# A nanobody against the SWI3 SWIRM domain, mutation by mutation

The starting design is a 123-residue nanobody set against the helices and loops of the SWIRM domain of SWI3, a subunit of the SWI/SNF complex of Saccharomyces cerevisiae. All structures and binding effects described here are computed predictions, not experimental results.

Target sequence: IVIPSYSKWFNLEKIHSIEVQSLPEFFTNRIPSKTPEVYMRYRNFMVNSYRLNPNEYFSVTTARRNVSGDAAALFRLHKFLTKWGLINYQVDSKLLPK

Starting nanobody: QVQLQESGGGLVQAGGSLRLSCTTSGRTSSIIAVSWFRQAPGEEREFVGAILRSSPFTDYADSVKGRFTISRDNAKNTFYLQMNSLKTEDTAVYYCAAIALSRGNGYKPYTYWGQGTQVTVSS

Here is the predicted structure of the unmutated complex.
């Protein structure tokens, strides 16, 4: 699995401060369904699912089929993971959705 | 472990102000956020607001937005809830809670609670 050098902080078993600052909605106990445990479950599902087929684009639609929860939160998580190259980094540009 | 103690509660007239403190001790470097909750008799515990330890991000319940402000003093390991324009419906026991990522638990998150401080707003 190839990840960018700027994302070497990432660890499936930990939560880094970058994650807390970028997705604070899971870390304030405001909403009972949005907890650090729920965050880690969603994050690891997306990362592991992508890594099974790293040349295939992993979409937010695929994530929504497999986890229940706030659709907007799943969009924000997908965008965050894509930005850091933790998902979709190895996908050929010719194979990206149009 | 993280320990929390609230202070600053008391009796105040409607329209008045009060500042609560949440002093943290123990493994305070593991704290990532502090939240304030309140609970009136016979009601469920209600979120009041939250602040991240390492950024200026804050969040507030709609019922207190514009009247309450959360701040922190990292040097004193203390978090503050400034309550202005108090109403009788703000009467409750106020709790602070710390969300921590403990290395000893494989970076598993855990929430620690204070014992609470009573705020009573009279008309």
């Amino acid at each position: 699995i190839v990840i960018p050098s700027y994302s070497k902080w990432f660890n499936l078993e930990k939560i880094h401060s970058i994650e807390v600052q970028s997705l604070p909605e899971f870390f304030t106990n405001r909403i009972p369904s949005k907890t650090p445990e729920v965050y880690m479950r969603y994050r690891n599902f997306m990362v592991n699912s992508y890594r099974l087929n790293p040349n295939e684009y992993f979409s937010v639609t695929t994530a929504r089929r497999n986890v229940s929860g706030d659709a907007a939160a799943l969009f924000r998580l997908h965008k965050f993971l894509t930005k850091w190259g933790l998902i979709n980094y190895q996908v050929d540009s010719k194979l990206l959705p149009k | 472990q993280v320990q929390l103690q609230e202070s600053g509660g008391g009796l105040v007239q409607a329209g008045g102000s009060l500042r609560l403190s949440c002093t943290t001790s123990g493994r305070t470097s593991s704290i990532i956020a502090v939240s304030w909750f309140r609970q009136a008799p016979g009601e469920e515990r209600e979120f009041v607001g939250a602040i991240l330890r390492s950024s200026p991000f804050t969040d507030y319940a709609d019922s207190v937005k514009g009247r309450f402000t959360i701040s922190r003093d990292n040097a004193k390991n203390t978090f503050y809830l400034q309550m202005n324009s108090l109403k009788t419906e703000d009467t409750a026991v106020y709790y602070c809670a710390a969300i921590a990522l403990s290395r000893g638990n494989g970076y598993k998150p855990y929430t620690y609670w204070g014992q609470g401080t009573q705020v009573t707003v009279s008309s």

Residues are numbered sequentially along each chain, without an antibody numbering scheme. Of the nanobody's three binding loops, CDR1 meets target Phe27 and Thr28, and CDR2 covers Val20, Gln21 and Pro24 while forming a salt bridge from its Asp59 to target Arg30. CDR3 reaches target Lys14, Ile15, Thr28, Asn29, Pro36 and Glu37. Framework residues Phe37 and Phe47 rest against target Asn29 and Arg30, respectively.

Each design is built from and compared with the parent sequence, meaning the best one so far.

## 1. Ala33 to Leu, Leu52 to Gly, Tyr107 to Glu

Predicted affinity decreases with these mutations, and the parent stays. Binder Leu33 gains contact with target Phe27 and Thr28, but Gly52 has no side chain to cover target Val20. Binder Glu107 stays beside target Lys14, as the tyrosine did. The whole nanobody shifts, and its Ile32 leaves target Phe27. Lost hydrophobic packing and crowding at position 33 are both plausible causes.

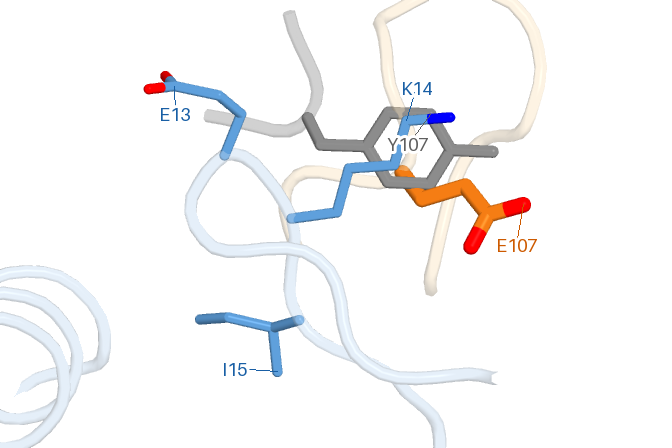
Binder Tyr107 to Glu near target Glu13, Lys14 and Ile15, with the old side chain gray, the new one orange and target residues blue. These views use one predicted model apiece and draw its polar contacts as dashes; the text goes by what most predictions agree on, which may be fewer bonds.

## 2. Phe57 to Leu, Gly106 to Asn

This pair is predicted to weaken binding and is dropped. Binder Leu57 still meets target Pro24, while Asn106 loses the glycine's marginal contact with target Glu13. An aromatic face may suit the proline better than leucine does, or CDR3 may benefit from glycine's flexibility; the contacts do not settle it.

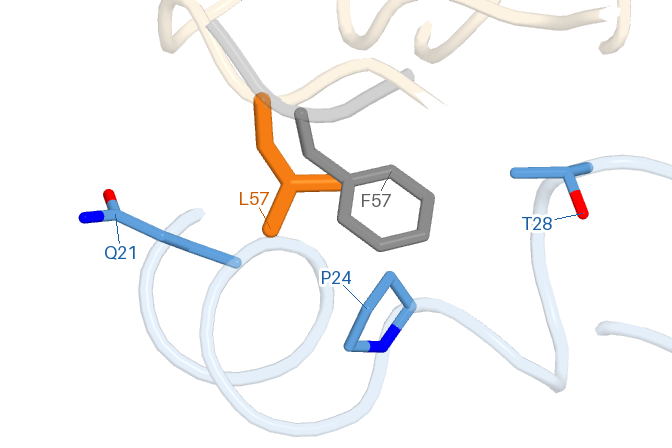
Binder Phe57 to Leu, with target Gln21, Pro24 and Thr28.

## 3. Ile99 to Thr, Leu101 to Val, Pro109 to Val

Predicted affinity is about the same, so the parent remains. Where binder Ile99 lay against target Thr28 and Asn29, threonine hydrogen-bonds to Asn29 and the Phe27 backbone. However, the shorter Val101 no longer reaches target Ile15, Val109 keeps target Pro36 but not Glu37, and binder Thr111 loses its hydrogen bond to Asn29. Gains and losses may cancel.

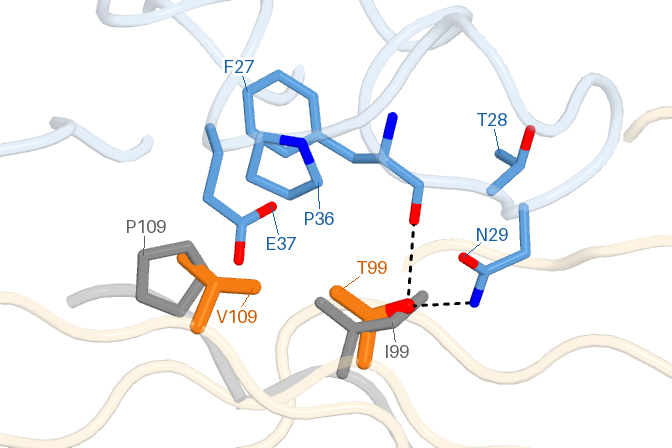
Binder Ile99 to Thr and Pro109 to Val, with target Phe27, Thr28, Asn29, Pro36 and Glu37.

## 4. Ile32 to Tyr, Ala50 to Ser

The modelled interface deteriorates sharply, and neither mutation is kept. Binder Tyr32 leaves target Phe27 for Ile15 and Val20, hydrogen-bonding to the Ile15 backbone, while binder Leu101 loses Ile15. Ser50 sits against target Thr28 as alanine did. The bulky tyrosine may displace useful packing, though partly burying the serine hydroxyl could also be costly.

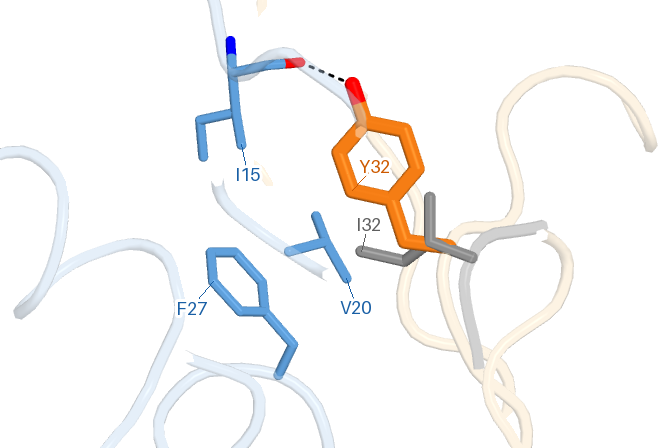
Binder Ile32 to Tyr, with target Ile15, Val20 and Phe27.

## 5. Ala33 to Phe, Ser35 to Tyr, Phe57 to Val

This set is predicted to destabilize the complex greatly and is discarded. The nanobody cannot be placed reliably, so its new contacts are unknown. In the parent, Ala33 grazes target Phe27, Ser35 hydrogen-bonds to the target Thr28 backbone, and Phe57 covers target Pro24. Aromatic rings may simply not fit where the two small residues sat.

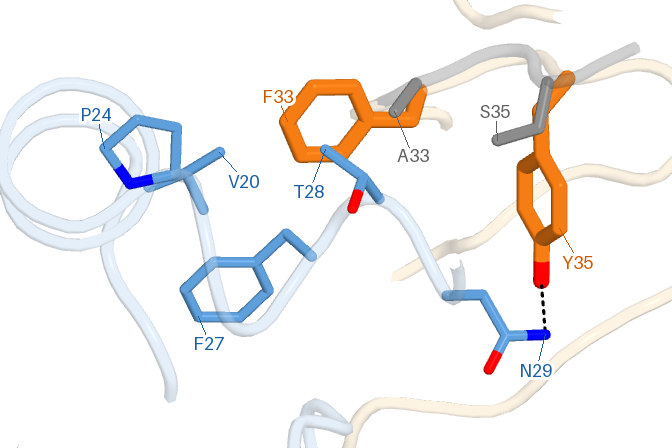
Binder Ser35 to Tyr and Ala33 to Phe, with target Val20, Pro24, Phe27, Thr28 and Asn29.

## 6. Asp59 to Ala, Ile99 to Phe, Pro109 to Val

Predicted affinity decreases steeply, leaving the parent in place. Again, no trustworthy binding geometry emerges. Binder Ala59 cannot form the salt bridge to target Arg30, and Phe99 may be too large beside target Thr28 and Asn29. Val109 seems a less likely cause, since design 3 tolerates it.

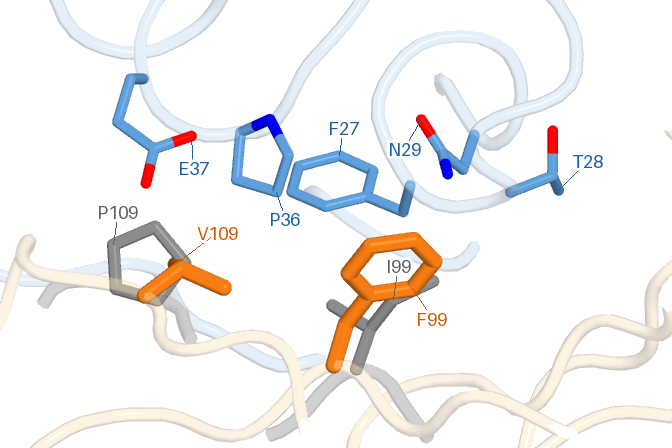
Binder Ile99 to Phe and Pro109 to Val, with target Phe27, Thr28, Asn29, Pro36 and Glu37.

## 7. Ser54 to Asn, Ala100 to Ser

Predicted binding hardly changes, and the parent is retained. Binder position 54 only brushes target Gln21 with either side chain, and position 100 makes no lasting contact before or after. Nearby, binder Leu52 trades target Val20 for Pro24, and Ser55 slips off Gln21. Both mutated sites appear peripheral.

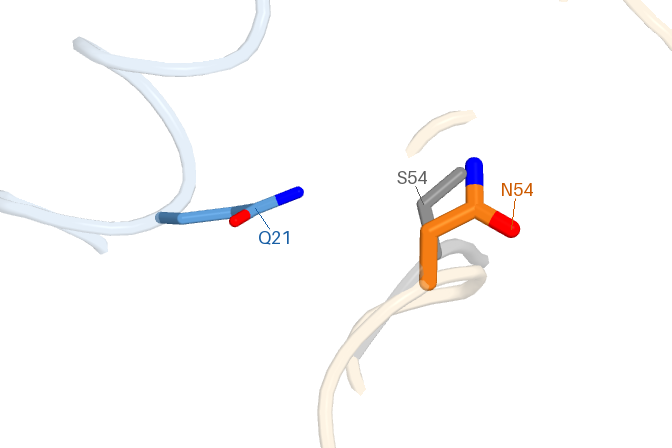
Binder Ser54 to Asn, with target Gln21.

## 8. Tyr107 to Phe, Tyr110 to Arg

Predicted affinity increases, and this design becomes the parent sequence. Binder Tyr107 leaned on target Lys14, whereas phenylalanine settles among target Ile15, Pro36, Glu37 and Met40. Removing the hydroxyl probably lets the ring occupy this largely hydrophobic patch. Position 110 has no stable target contact in either form, but an indirect contribution from arginine cannot be excluded.

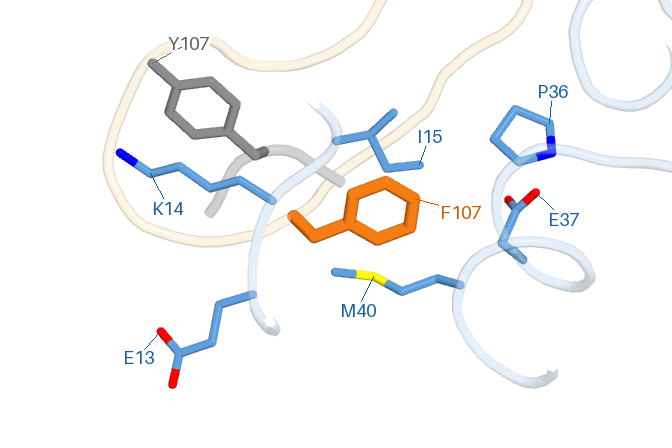
Binder Tyr107 to Phe, with target Glu13, Lys14, Ile15, Pro36, Glu37 and Met40.

## 9. Phe57 to Tyr, Ile99 to Thr, Pro109 to Ala

The modelled interface improves slightly, and all three mutations carry forward. Binder Thr99 again hydrogen-bonds to target Asn29 and the Phe27 backbone, while Thr111 gives up its bond to Asn29. Tyr57 stays on target Pro24, and Ala109 retains target Pro36 but loses Glu37. Unlike design 3, this one keeps binder Leu101, which now also reaches Pro36. That packing may let the new hydrogen bonds yield a net gain.

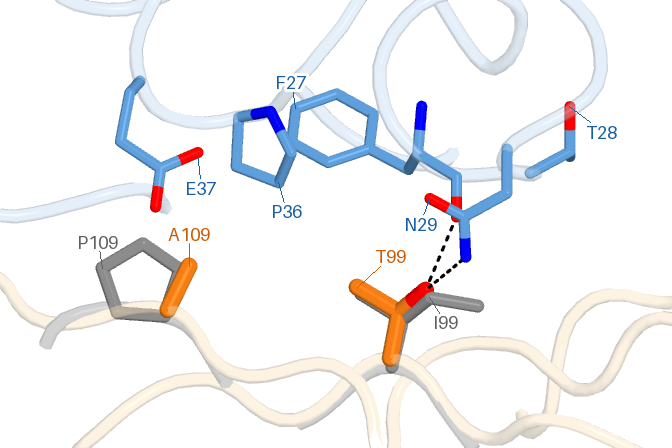
Binder Ile99 to Thr and Pro109 to Ala, with target Phe27, Thr28, Asn29, Pro36 and Glu37.

## 10. Tyr57 to His, Asp59 to Gln, Gly106 to Lys

These mutations leave predicted affinity roughly level and are not adopted. Binder His57 keeps a ring against target Pro24, and Lys106 finds no steady partner. Gln59 exchanges the salt bridge with target Arg30 for packing and a hydrogen bond with Thr28, suggesting that another polar interaction can substitute for the charge pair.

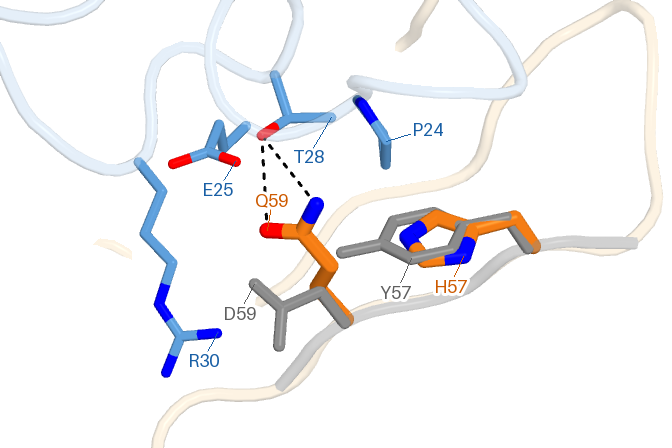
Binder Asp59 to Gln and Tyr57 to His, with target Pro24, Glu25, Thr28 and Arg30.

## 11. Tyr57 to Met, Phe107 to Asp, Ala109 to Phe

The combination is predicted to weaken binding, so the parent stands. Binder Asp107 leaves the hydrophobic patch for target Lys14 and hydrogen bonds with the Glu13 and Ile15 backbone. Phe109 takes over the vacated patch, and Met57 stays on target Pro24. Yet binder Ile32, Leu52 and Leu101 lose target Val20, Pro24 and Ile15, respectively. Filling the patch from position 109 may come at the expense of fit elsewhere.

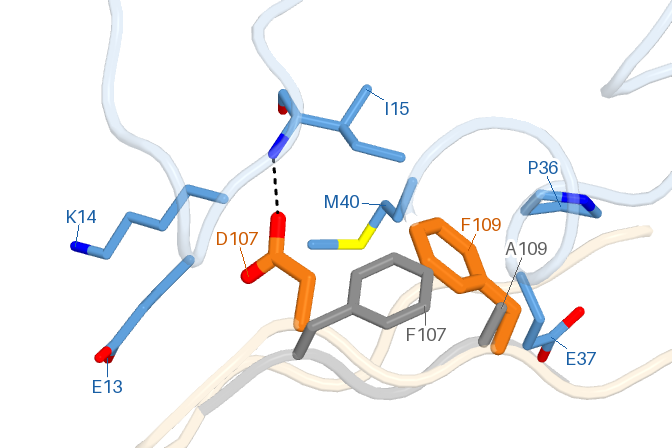
Binder Phe107 to Asp and Ala109 to Phe, with target Glu13, Lys14, Ile15, Pro36, Glu37 and Met40.

## 12. Ile32 to Val, Arg103 to Tyr, Thr111 to Val

Together these are predicted to stabilize the complex slightly, giving a new parent sequence. Binder Arg103 had no consistent partner, but tyrosine lies along target Glu13 and Lys14 and hydrogen-bonds to the Ile15 backbone. Val32 preserves contact with target Val20 and Phe27, and Val111 rests on target Asn29, which threonine only skimmed. The backbone of binder Ala109 also gains a hydrogen bond to target Glu37. Tyr103 makes the most visible addition, although its share is not isolated.

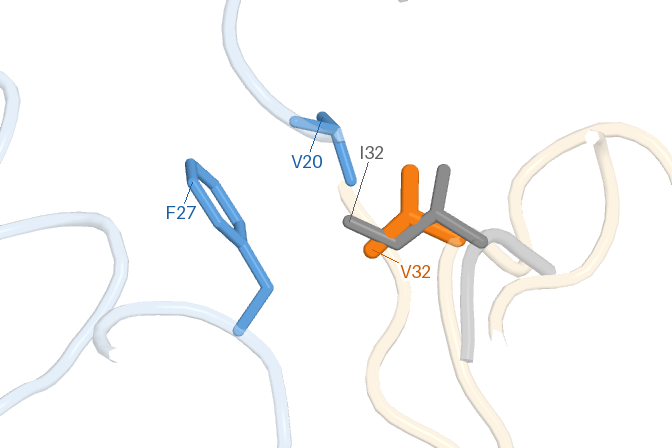
Binder Ile32 to Val, with target Val20 and Phe27.

## 13. Leu52 to Met, Tyr57 to Ser, Ala109 to Tyr

Modelled binding holds about steady, and the parent is unchanged. Binder Met52 keeps target Pro24 but loses Val20 and Gln21, and Ser57 falls out of contact with Pro24. Tyr109 spreads over target Thr35, Pro36 and Glu37 without the backbone hydrogen bond. Its extra packing may offset the CDR2 losses.

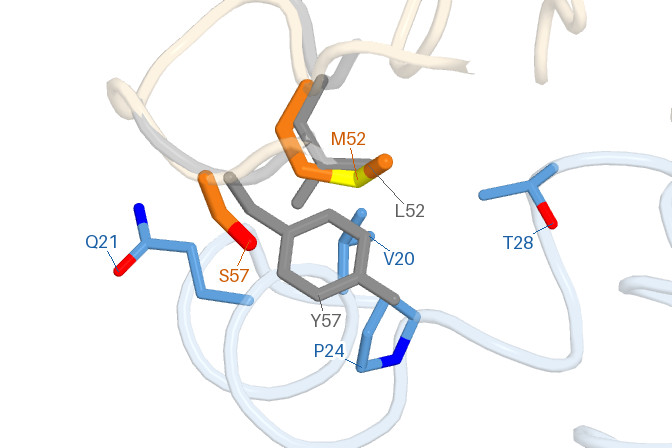
Binder Leu52 to Met and Tyr57 to Ser, with target Val20, Gln21, Pro24 and Thr28.

## 14. Ala50 to Thr, Leu101 to Met

There is little change in predicted affinity, and neither mutation is retained. Binder Thr50 stays on target Thr28, while the flexible Met101 adds target Phe27 to Ile15 and Pro36. Meanwhile, binder Asp59 loses its packing against target Arg30, and Tyr60 loses its backbone hydrogen bond to that residue, which may balance the gain.

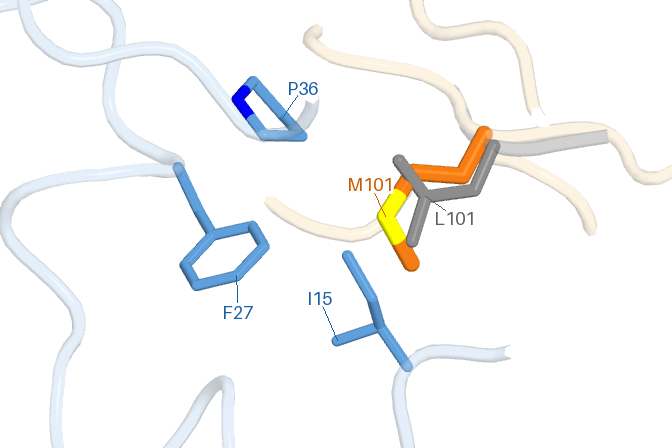
Binder Leu101 to Met, with target Ile15, Phe27 and Pro36.

## What this target wants from a binder

Design 12 is the best of the series, with a confidently modelled interface and predicted binding far stronger than at the start. It carries Val32, Tyr57, Thr99, Tyr103, Phe107, Ala109, Arg110 and Val111.

Final nanobody: QVQLQESGGGLVQAGGSLRLSCTTSGRTSSIVAVSWFRQAPGEEREFVGAILRSSPYTDYADSVKGRFTISRDNAKNTFYLQMNSLKTEDTAVYYCAATALSYGNGFKARVYWGQGTQVTVSS

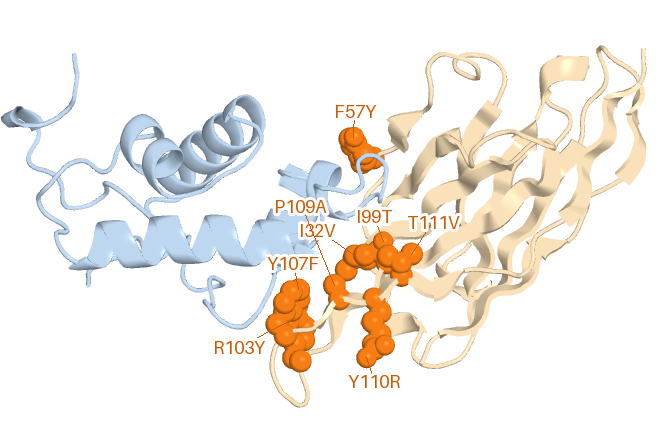
The final complex, with the target pale blue, the binder pale orange and side chains that differ from the start as orange spheres.

The predictions favor hydrophobic cover for the target patch of Ile15, Pro36 and Met40, supplied by binder Phe107 with Leu101 alongside. Around it, they favor side chains that can hydrogen-bond to exposed target backbone: Ser35 to Thr28, Thr99 to Phe27 and Tyr103 to Ile15. Aliphatic residues at binder positions 32 and 52 cover target Val20, Pro24 and Phe27, while the framework phenylalanines and Asp59 hold target Asn29 and Arg30. Glutamine appears tolerable at 59, and positions 57 and 109 accept several side chains, depending on the accompanying mutations.

The predictions disfavor large aromatics at binder positions 32, 33, 35 and 99, acidic residues at 107, and stripping position 52 to glycine or 59 to alanine. Each of these warnings comes from mutations made in combination, so none is established for a single residue.